# A nanobody against a bacterial ArsR-family regulator

The target, a bacterial transcriptional regulator of the ArsR family or one domain of it: MDAAEAIAEKADIAADFMSGLANVHRLRILCELAQGERSVTAIIEATGIAQTSVSQHLAKLKKEGIVDFRREHRTLHYFIADPAVVDIMAILYTKFCKA

The starting nanobody: QVQLVESGGGSVQAGGSLRLSCAASGSTSSLKMMAWFRQAPGKGREGVAVINLGIIYADAVKGRFTISQDNAKNTLYLQMNSLKPEDTAMYYCAADNSRAIFKFLEGSDGLAYWGQGTQVTVSS

The site spans two stretches of the target, one from helical Cys31 into a loop at Gly36 and Glu37, the other from a strand at Ile80 through a short loop into the helix carrying Pro83 to Tyr93. The nanobody approaches with CDR2 and CDR3, and its residues are numbered sequentially, not by an antibody scheme. All structures and binding changes here are computed, and none is measured in the lab. Each mutant is compared with the template, meaning the best design up to that point.

## 1. Positions 53 and 98

Glycine goes in place of CDR2's Leu53, which rests against the target's Pro83 and Ala84, and arginine in place of CDR3's Ser98, which meets the target's Gly36 and Glu37. Computed binding goes down sharply, and the mutant cannot be placed reliably. Glycine removes a hydrophobic contact and may loosen CDR2, while arginine may be too bulky beside the target's loop.

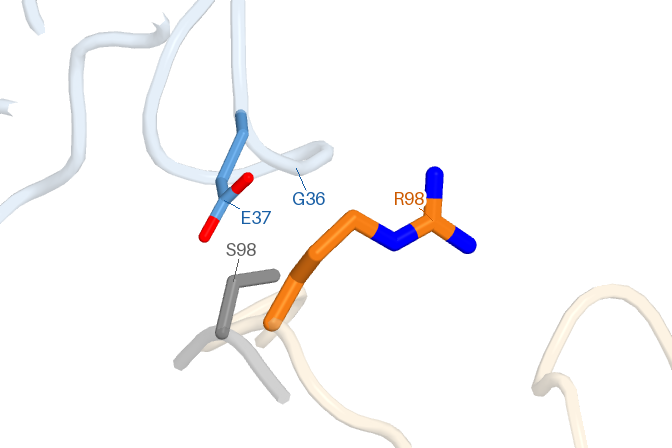
Arginine in place of Ser98 near the target's Gly36 and Glu37, with the old side chain gray, the new one orange and target residues blue. Throughout, dashed lines are the polar contacts of just the one model drawn; the text follows the consensus of the predictions, so the two can differ.

## 2. Positions 54 and 101

Serine goes in place of Gly54, whose backbone hydrogen-bonds to the target's Asp87, and phenylalanine in place of Ile101, which touches the target's Val86 and makes a backbone hydrogen bond with Ala34. The mutant ranks far higher and becomes the template.

Ser54 hydrogen-bonds to Asp87. Phe101 keeps the backbone bond and lies against the target's Ala34, Ile80, Val86 and Met89. In CDR2, Leu53 gains the target's Ala81, Asp82 and Val86, while Asn52 loses Pro83 and most of its contact with Val86. The larger ring plausibly fills a hydrophobic patch joining both stretches of the site, though serine may share the credit.

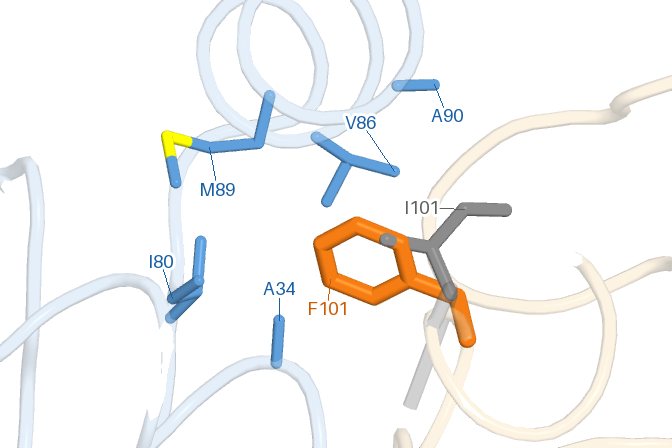
Phenylalanine in place of Ile101, with the target's Ala34, Ile80, Val86, Met89 and Ala90.

## 3. Positions 52 and 106

This mutant has tyrosine in place of Asn52, which now only grazes the target's Val86, and valine in place of Glu106, which hydrogen-bonds to the target's Gln35 and touches Tyr93. The pair is predicted to be very damaging and leaves the binding mode uncertain. Valine cannot make that side-chain hydrogen bond, and tyrosine may crowd CDR2.

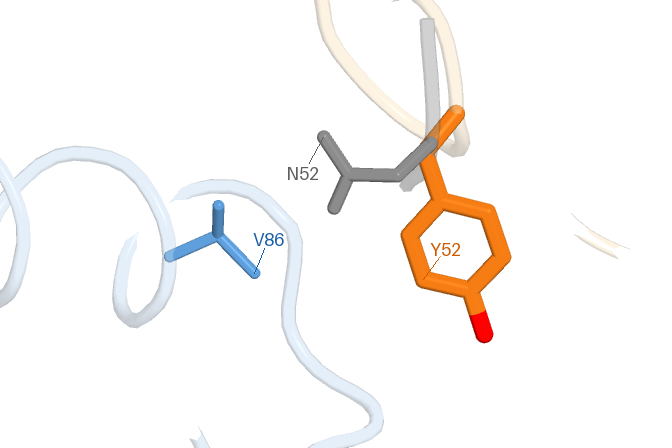
Tyrosine in place of Asn52, overlaid on the template's pose near the target's Val86.

## 4. Positions 54 and 101

Threonine goes in place of Ser54, the partner of the target's Asp87, and isoleucine in place of Phe101, whose ring covers the hydrophobic patch. The mutant ranks far lower, without a dependable pose. Threonine retains a hydroxyl, which makes the missing ring the likelier cause, but its added methyl could also interfere.

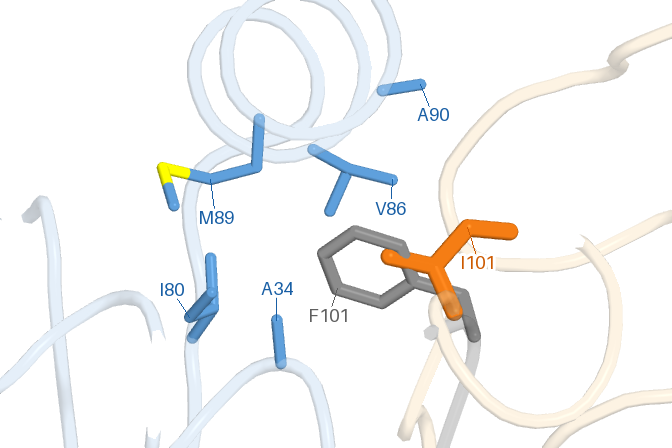
Isoleucine in place of Phe101, with the target's Ala34, Ile80, Val86, Met89 and Ala90.

## 5. Positions 99 and 101

Arg99 touches the target's Phe79 and hydrogen-bonds to the backbone of Ile80, while Phe101 occupies the adjacent patch. With serine in place of Arg99 and glutamine in place of Phe101, computed binding falls steeply and no clear pose emerges. Serine probably cannot reach the strand, and glutamine offers a polar amide to a nonpolar surface.

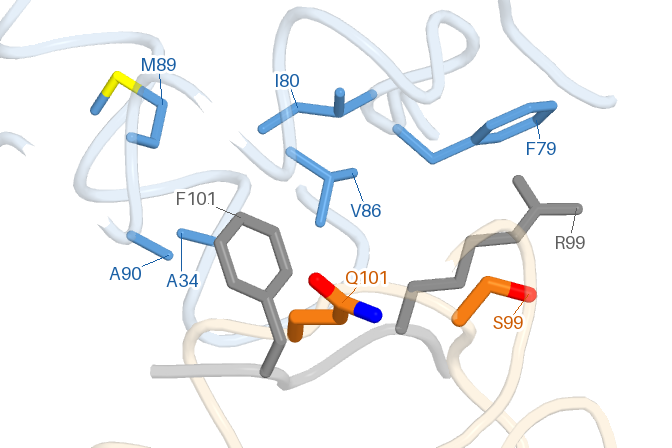
Serine 99 and glutamine 101 overlaid on the template's pose, with the target's Ala34, Phe79, Ile80, Val86, Met89 and Ala90.

## 6. Positions 53 and 100

Glycine goes in place of Leu53, now against the target's Ala81, Asp82, Pro83 and Val86, and serine in place of Ala100, which touches the target's Gln35. These swaps are predicted to be highly damaging, and the docking is unresolved. Both mutants with Gly53 fare badly, suggesting that this position needs a side chain, although each carries a second swap.

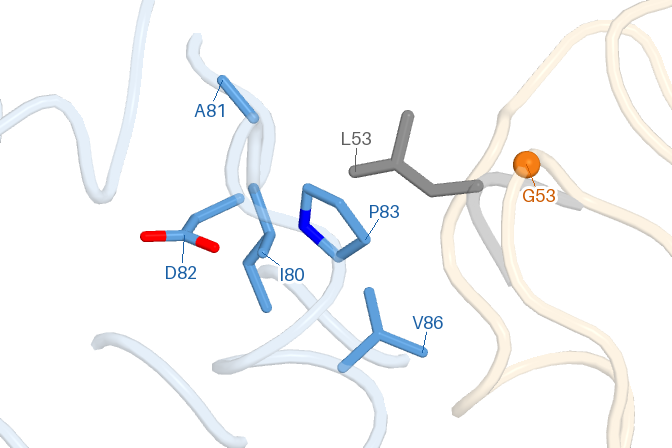
Glycine in place of Leu53, overlaid on the template's pose beside target residues Ile80 to Pro83 and Val86.

## 7. Positions 32 and 101

Here arginine goes in place of CDR1's Lys32, which has no lasting target contact, and leucine in place of Phe101 on the hydrophobic patch. Computed binding drops a long way, with no trustworthy pose. Since the first swap conserves charge at a residue making little contact, suspicion falls on leucine, which is hydrophobic but lacks the ring's broad face.

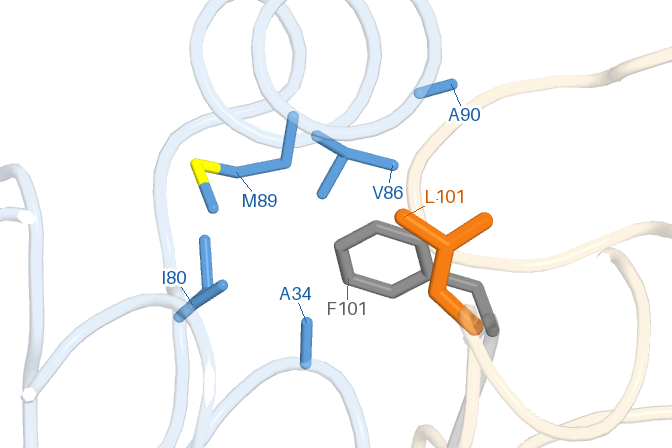
Leucine in place of Phe101, with the target's Ala34, Ile80, Val86, Met89 and Ala90.

## 8. Positions 100 and 101

Valine goes in place of Ala100, next to the target's Gln35, and glutamate in place of Phe101, next to Ala34 and Met89. The mutant ranks far below the template and has no well-defined placement. Burying a carboxylate among nonpolar side chains is probably costly, and that may mask any effect of valine.

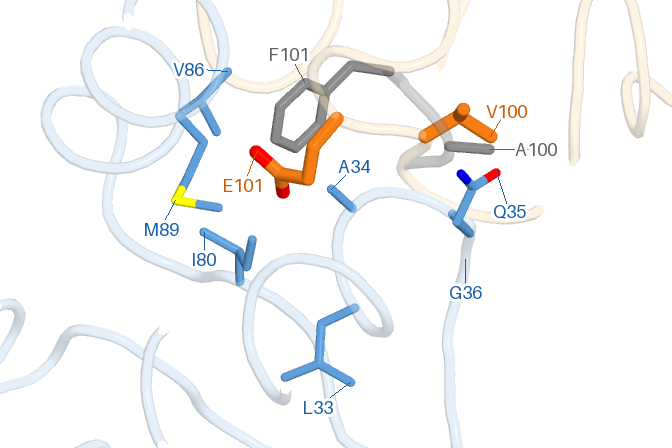
Valine 100 and glutamate 101 overlaid on the template's pose, with target residues Leu33 to Gly36, Ile80, Val86 and Met89.

## 9. Positions 59 and 101

Serine goes in place of Asp59, whose starting salt bridge to the target's Lys98 has faded to a faint contact, and glutamine in place of Phe101 on the patch. The predicted damage is severe, and the pose is uncertain. Gln101 gives the same result with two different partners, which points to the loss of the ring.

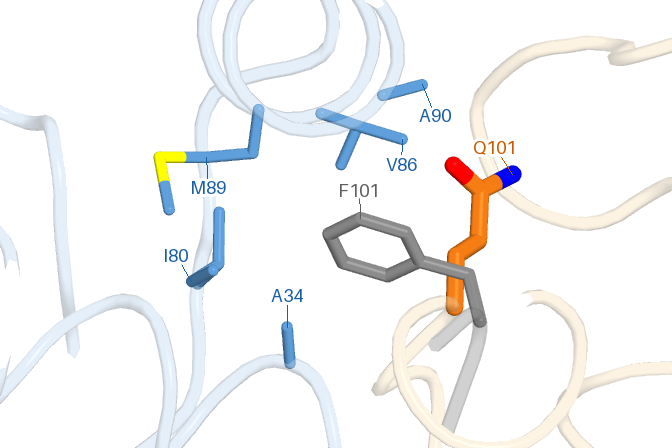
Glutamine in place of Phe101, overlaid on the template's pose with the target's Ala34, Ile80, Val86, Met89 and Ala90.

## 10. Positions 53 and 99

Isoleucine goes in place of Leu53, which touches target residues Ala81 to Pro83 and Val86, and aspartate in place of Arg99, which reaches the target's Phe79 and Ile80. Computed binding goes up, and both swaps enter the template.

Ile53 keeps the same partners, while Asp99 only brushes target residues Leu33 to Gly36 and Val86. Ser54 gains contact with Val86, and Glu106 loses its hydrogen bond to Gln35. Arginine's hold on the strand thus appears dispensable. Isoleucine may seat CDR2 more snugly, but the contacts do not clearly explain the gain.

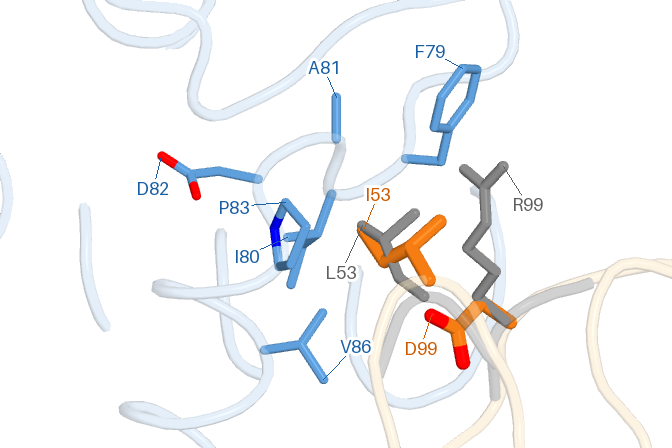
Isoleucine in place of Leu53 and aspartate in place of Arg99, with target residues Phe79 to Pro83 and Val86.

## 11. Positions 56 and 99

Valine goes in place of CDR2's Ile56, in light contact with the target's Val86 and Ala90, and asparagine in place of Asp99, which skims Leu33 to Gly36 and Val86. Together they are predicted to be strongly damaging. Val56 rests against Ala90, and Asn99 lightly touches Leu33, Ala34, Gly36, Ile80 and Val86. Such small shifts do not account for so large a loss.

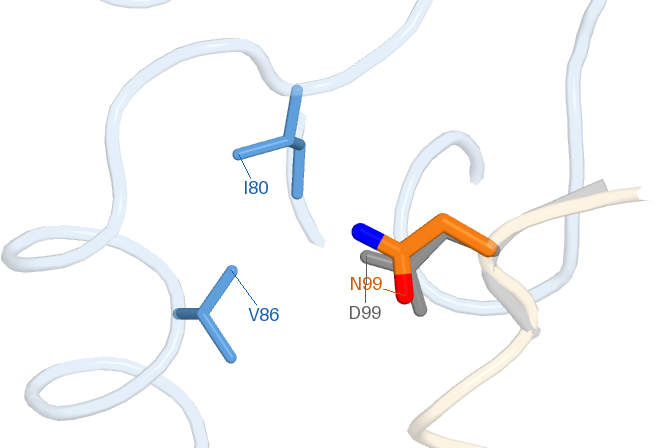
Asparagine in place of Asp99, with the target's Ile80 and Val86.

## 12. Positions 98 and 101

Asparagine goes in place of Ser98, now hydrogen-bonded to the backbone of the target's Glu37, and leucine in place of Phe101, which spans Ala34, Ile80, Val86 and Met89. The mutant ranks much lower.

Asn98 touches Gly36 instead, and Leu101 touches only Ala90. Both backbone bonds to Ala34, from binder positions 101 and 102, disappear. Phe102 also loses Met89, and Ala100 loses Gln35. A new salt bridge from Lys32 to the target's Glu37 and a backbone bond from Leu105 to the target's Lys98 do not compensate. CDR3 seems to slip, perhaps because the ring no longer anchors it.

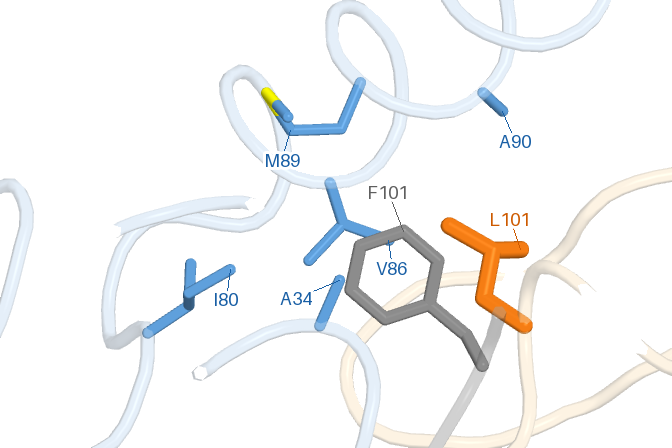
Leucine in place of Phe101, shown with the target's Ala34, Ile80, Val86, Met89 and Ala90.

## 13. Positions 101 and 103

Tyrosine goes in place of Phe101 on the hydrophobic patch, and isoleucine in place of Lys103, which now just grazes the target's Gln35. Computed binding goes down heavily, and the complex is poorly defined. The patch may have no room or polar partner for a hydroxyl, though isoleucine could instead disturb CDR3.

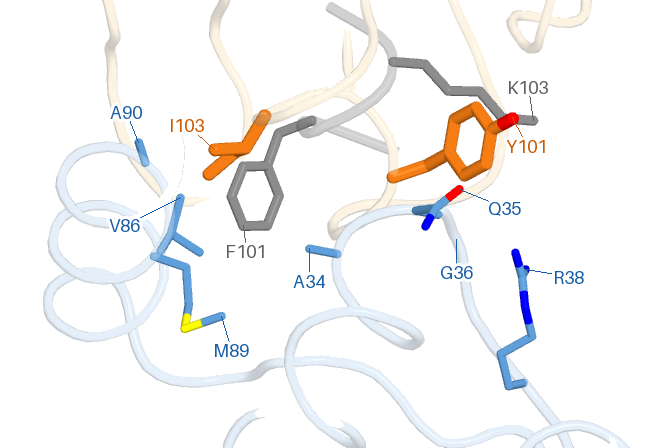
Tyrosine 101 and isoleucine 103 overlaid on the template's pose, with target residues Ala34 to Gly36, Arg38, Val86, Met89 and Ala90.

## 14. Positions 55 and 105

Lysine goes in place of Ile55, at the edge of the target's Asp87, and tryptophan in place of Leu105, which lies against the target's Ala90 and Tyr93. The mutant ranks far lower and finds no convincing pose. Tryptophan may be too large for this helix face, and any attraction between lysine and Asp87 does not rescue the pair.

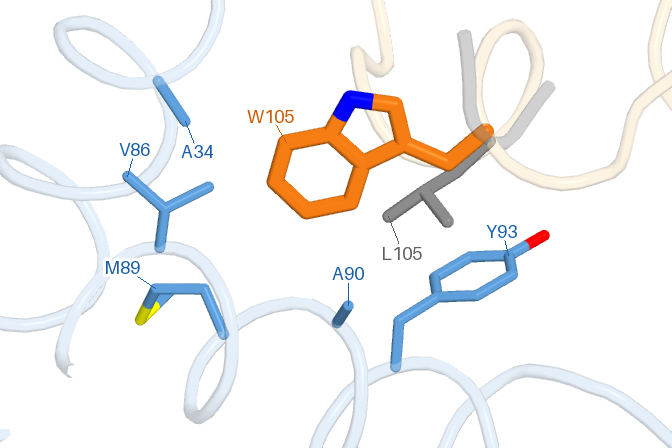
Tryptophan in place of Leu105, with the target's Ala34, Val86, Met89, Ala90 and Tyr93.

## 15. Positions 53 and 105

Threonine goes in place of Ile53, beside the target's Pro83 and Val86, and glutamate in place of Leu105, beside Ala90 and Tyr93. The combination is predicted to be very damaging, with the placement left in doubt. Each swap makes a hydrophobic contact polar, so either could be responsible.

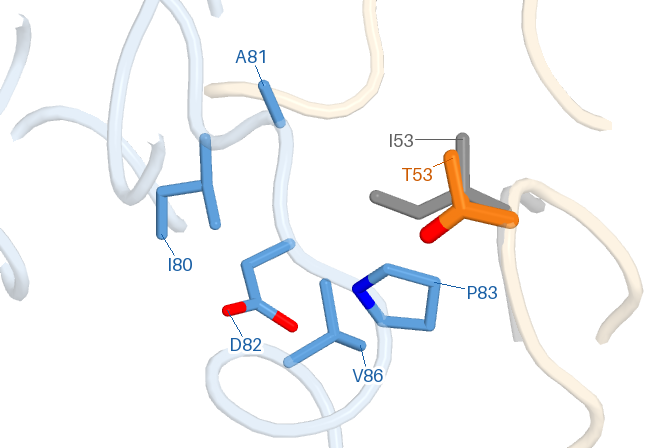
Threonine in place of Ile53, overlaid on the template's pose with target residues Ile80 to Pro83 and Val86.

## 16. Positions 102 and 105

Phe102 contacts the target's Cys31, Ala34, Gln35, Met89 and Tyr93 and shares a backbone bond with Ala34, while Leu105 meets Ala90 and Tyr93. With lysine in place of Phe102 and isoleucine in place of Leu105, computed binding plunges and no reliable pose remains. Trading a well-surrounded ring for a charge probably outweighs the change in branching at 105.

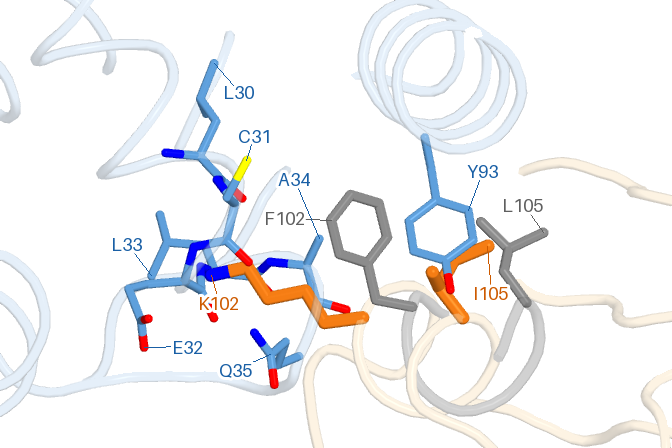
Lysine 102 and isoleucine 105 overlaid on the template's pose, with target residues Leu30 to Gln35 and Tyr93.

## 17. Positions 99 and 105

Leucine goes in place of Asp99, loosely against target residues Leu33 to Gly36 and Val86, and methionine in place of Leu105, against Ala90 and Tyr93. The mutant ranks far lower, and its pose is unresolved. Aspartate may help shape CDR3, or flexible methionine may fit the helix less well, but the contacts settle neither idea.

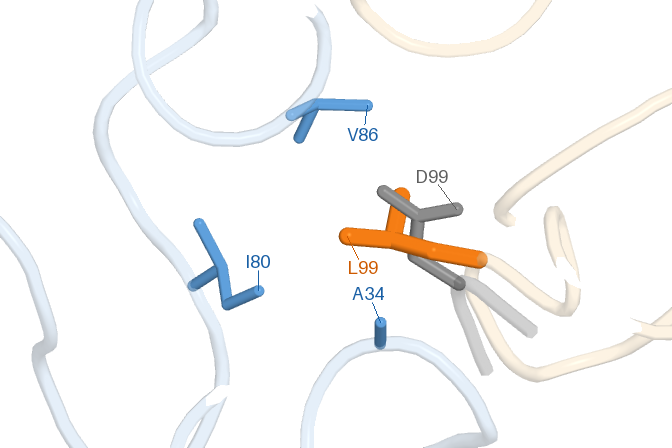
Leucine in place of Asp99, with the target's Ala34, Ile80 and Val86.

## What the predictions favor

The best design is mutant 10, which carries Ile53, Ser54, Asp99 and Phe101, ranks far above the start and has a confidently predicted interface: QVQLVESGGGSVQAGGSLRLSCAASGSTSSLKMMAWFRQAPGKGREGVAVINISIIYADAVKGRFTISQDNAKNTLYLQMNSLKPEDTAMYYCAADNSDAFFKFLEGSDGLAYWGQGTQVTVSS

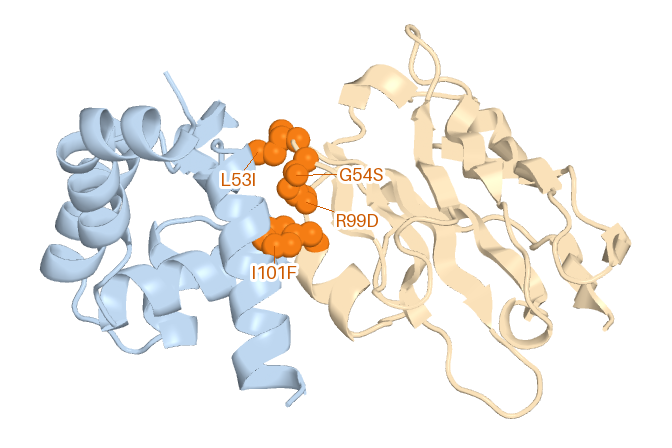
The final complex, with the target pale blue, the binder pale orange and side chains that differ from the start as orange spheres.

Every mutant contains two swaps, so preferences at single positions are inferences. The predictions favor two neighboring phenylalanines in CDR3. Phe101 covers the target's Ala34, Ile80, Val86 and Met89, Phe102 extends to Cys31 and Tyr93, and both make backbone bonds to Ala34. Around them, the favored design has a small Ala100 against Gln35, Ser98 bonded to the Glu37 backbone, and Leu105 against Ala90 and Tyr93.

In CDR2, the predictions favor a branched hydrophobic residue at 53, against the target's Ala81 to Pro83 and Val86, and a small hydroxyl side chain at 54 for Asp87. Asp99 is worth retaining, though its role is unclear.

They disfavor aliphatic, polar or charged replacements at 101, and possibly even tyrosine, along with lysine at 102 and glycine or threonine at 53. No mutant that replaces Leu105 holds up either. Above all, the models suggest keeping charge off the hydrophobic center and preserving the backbone pairing with the target's Ala34.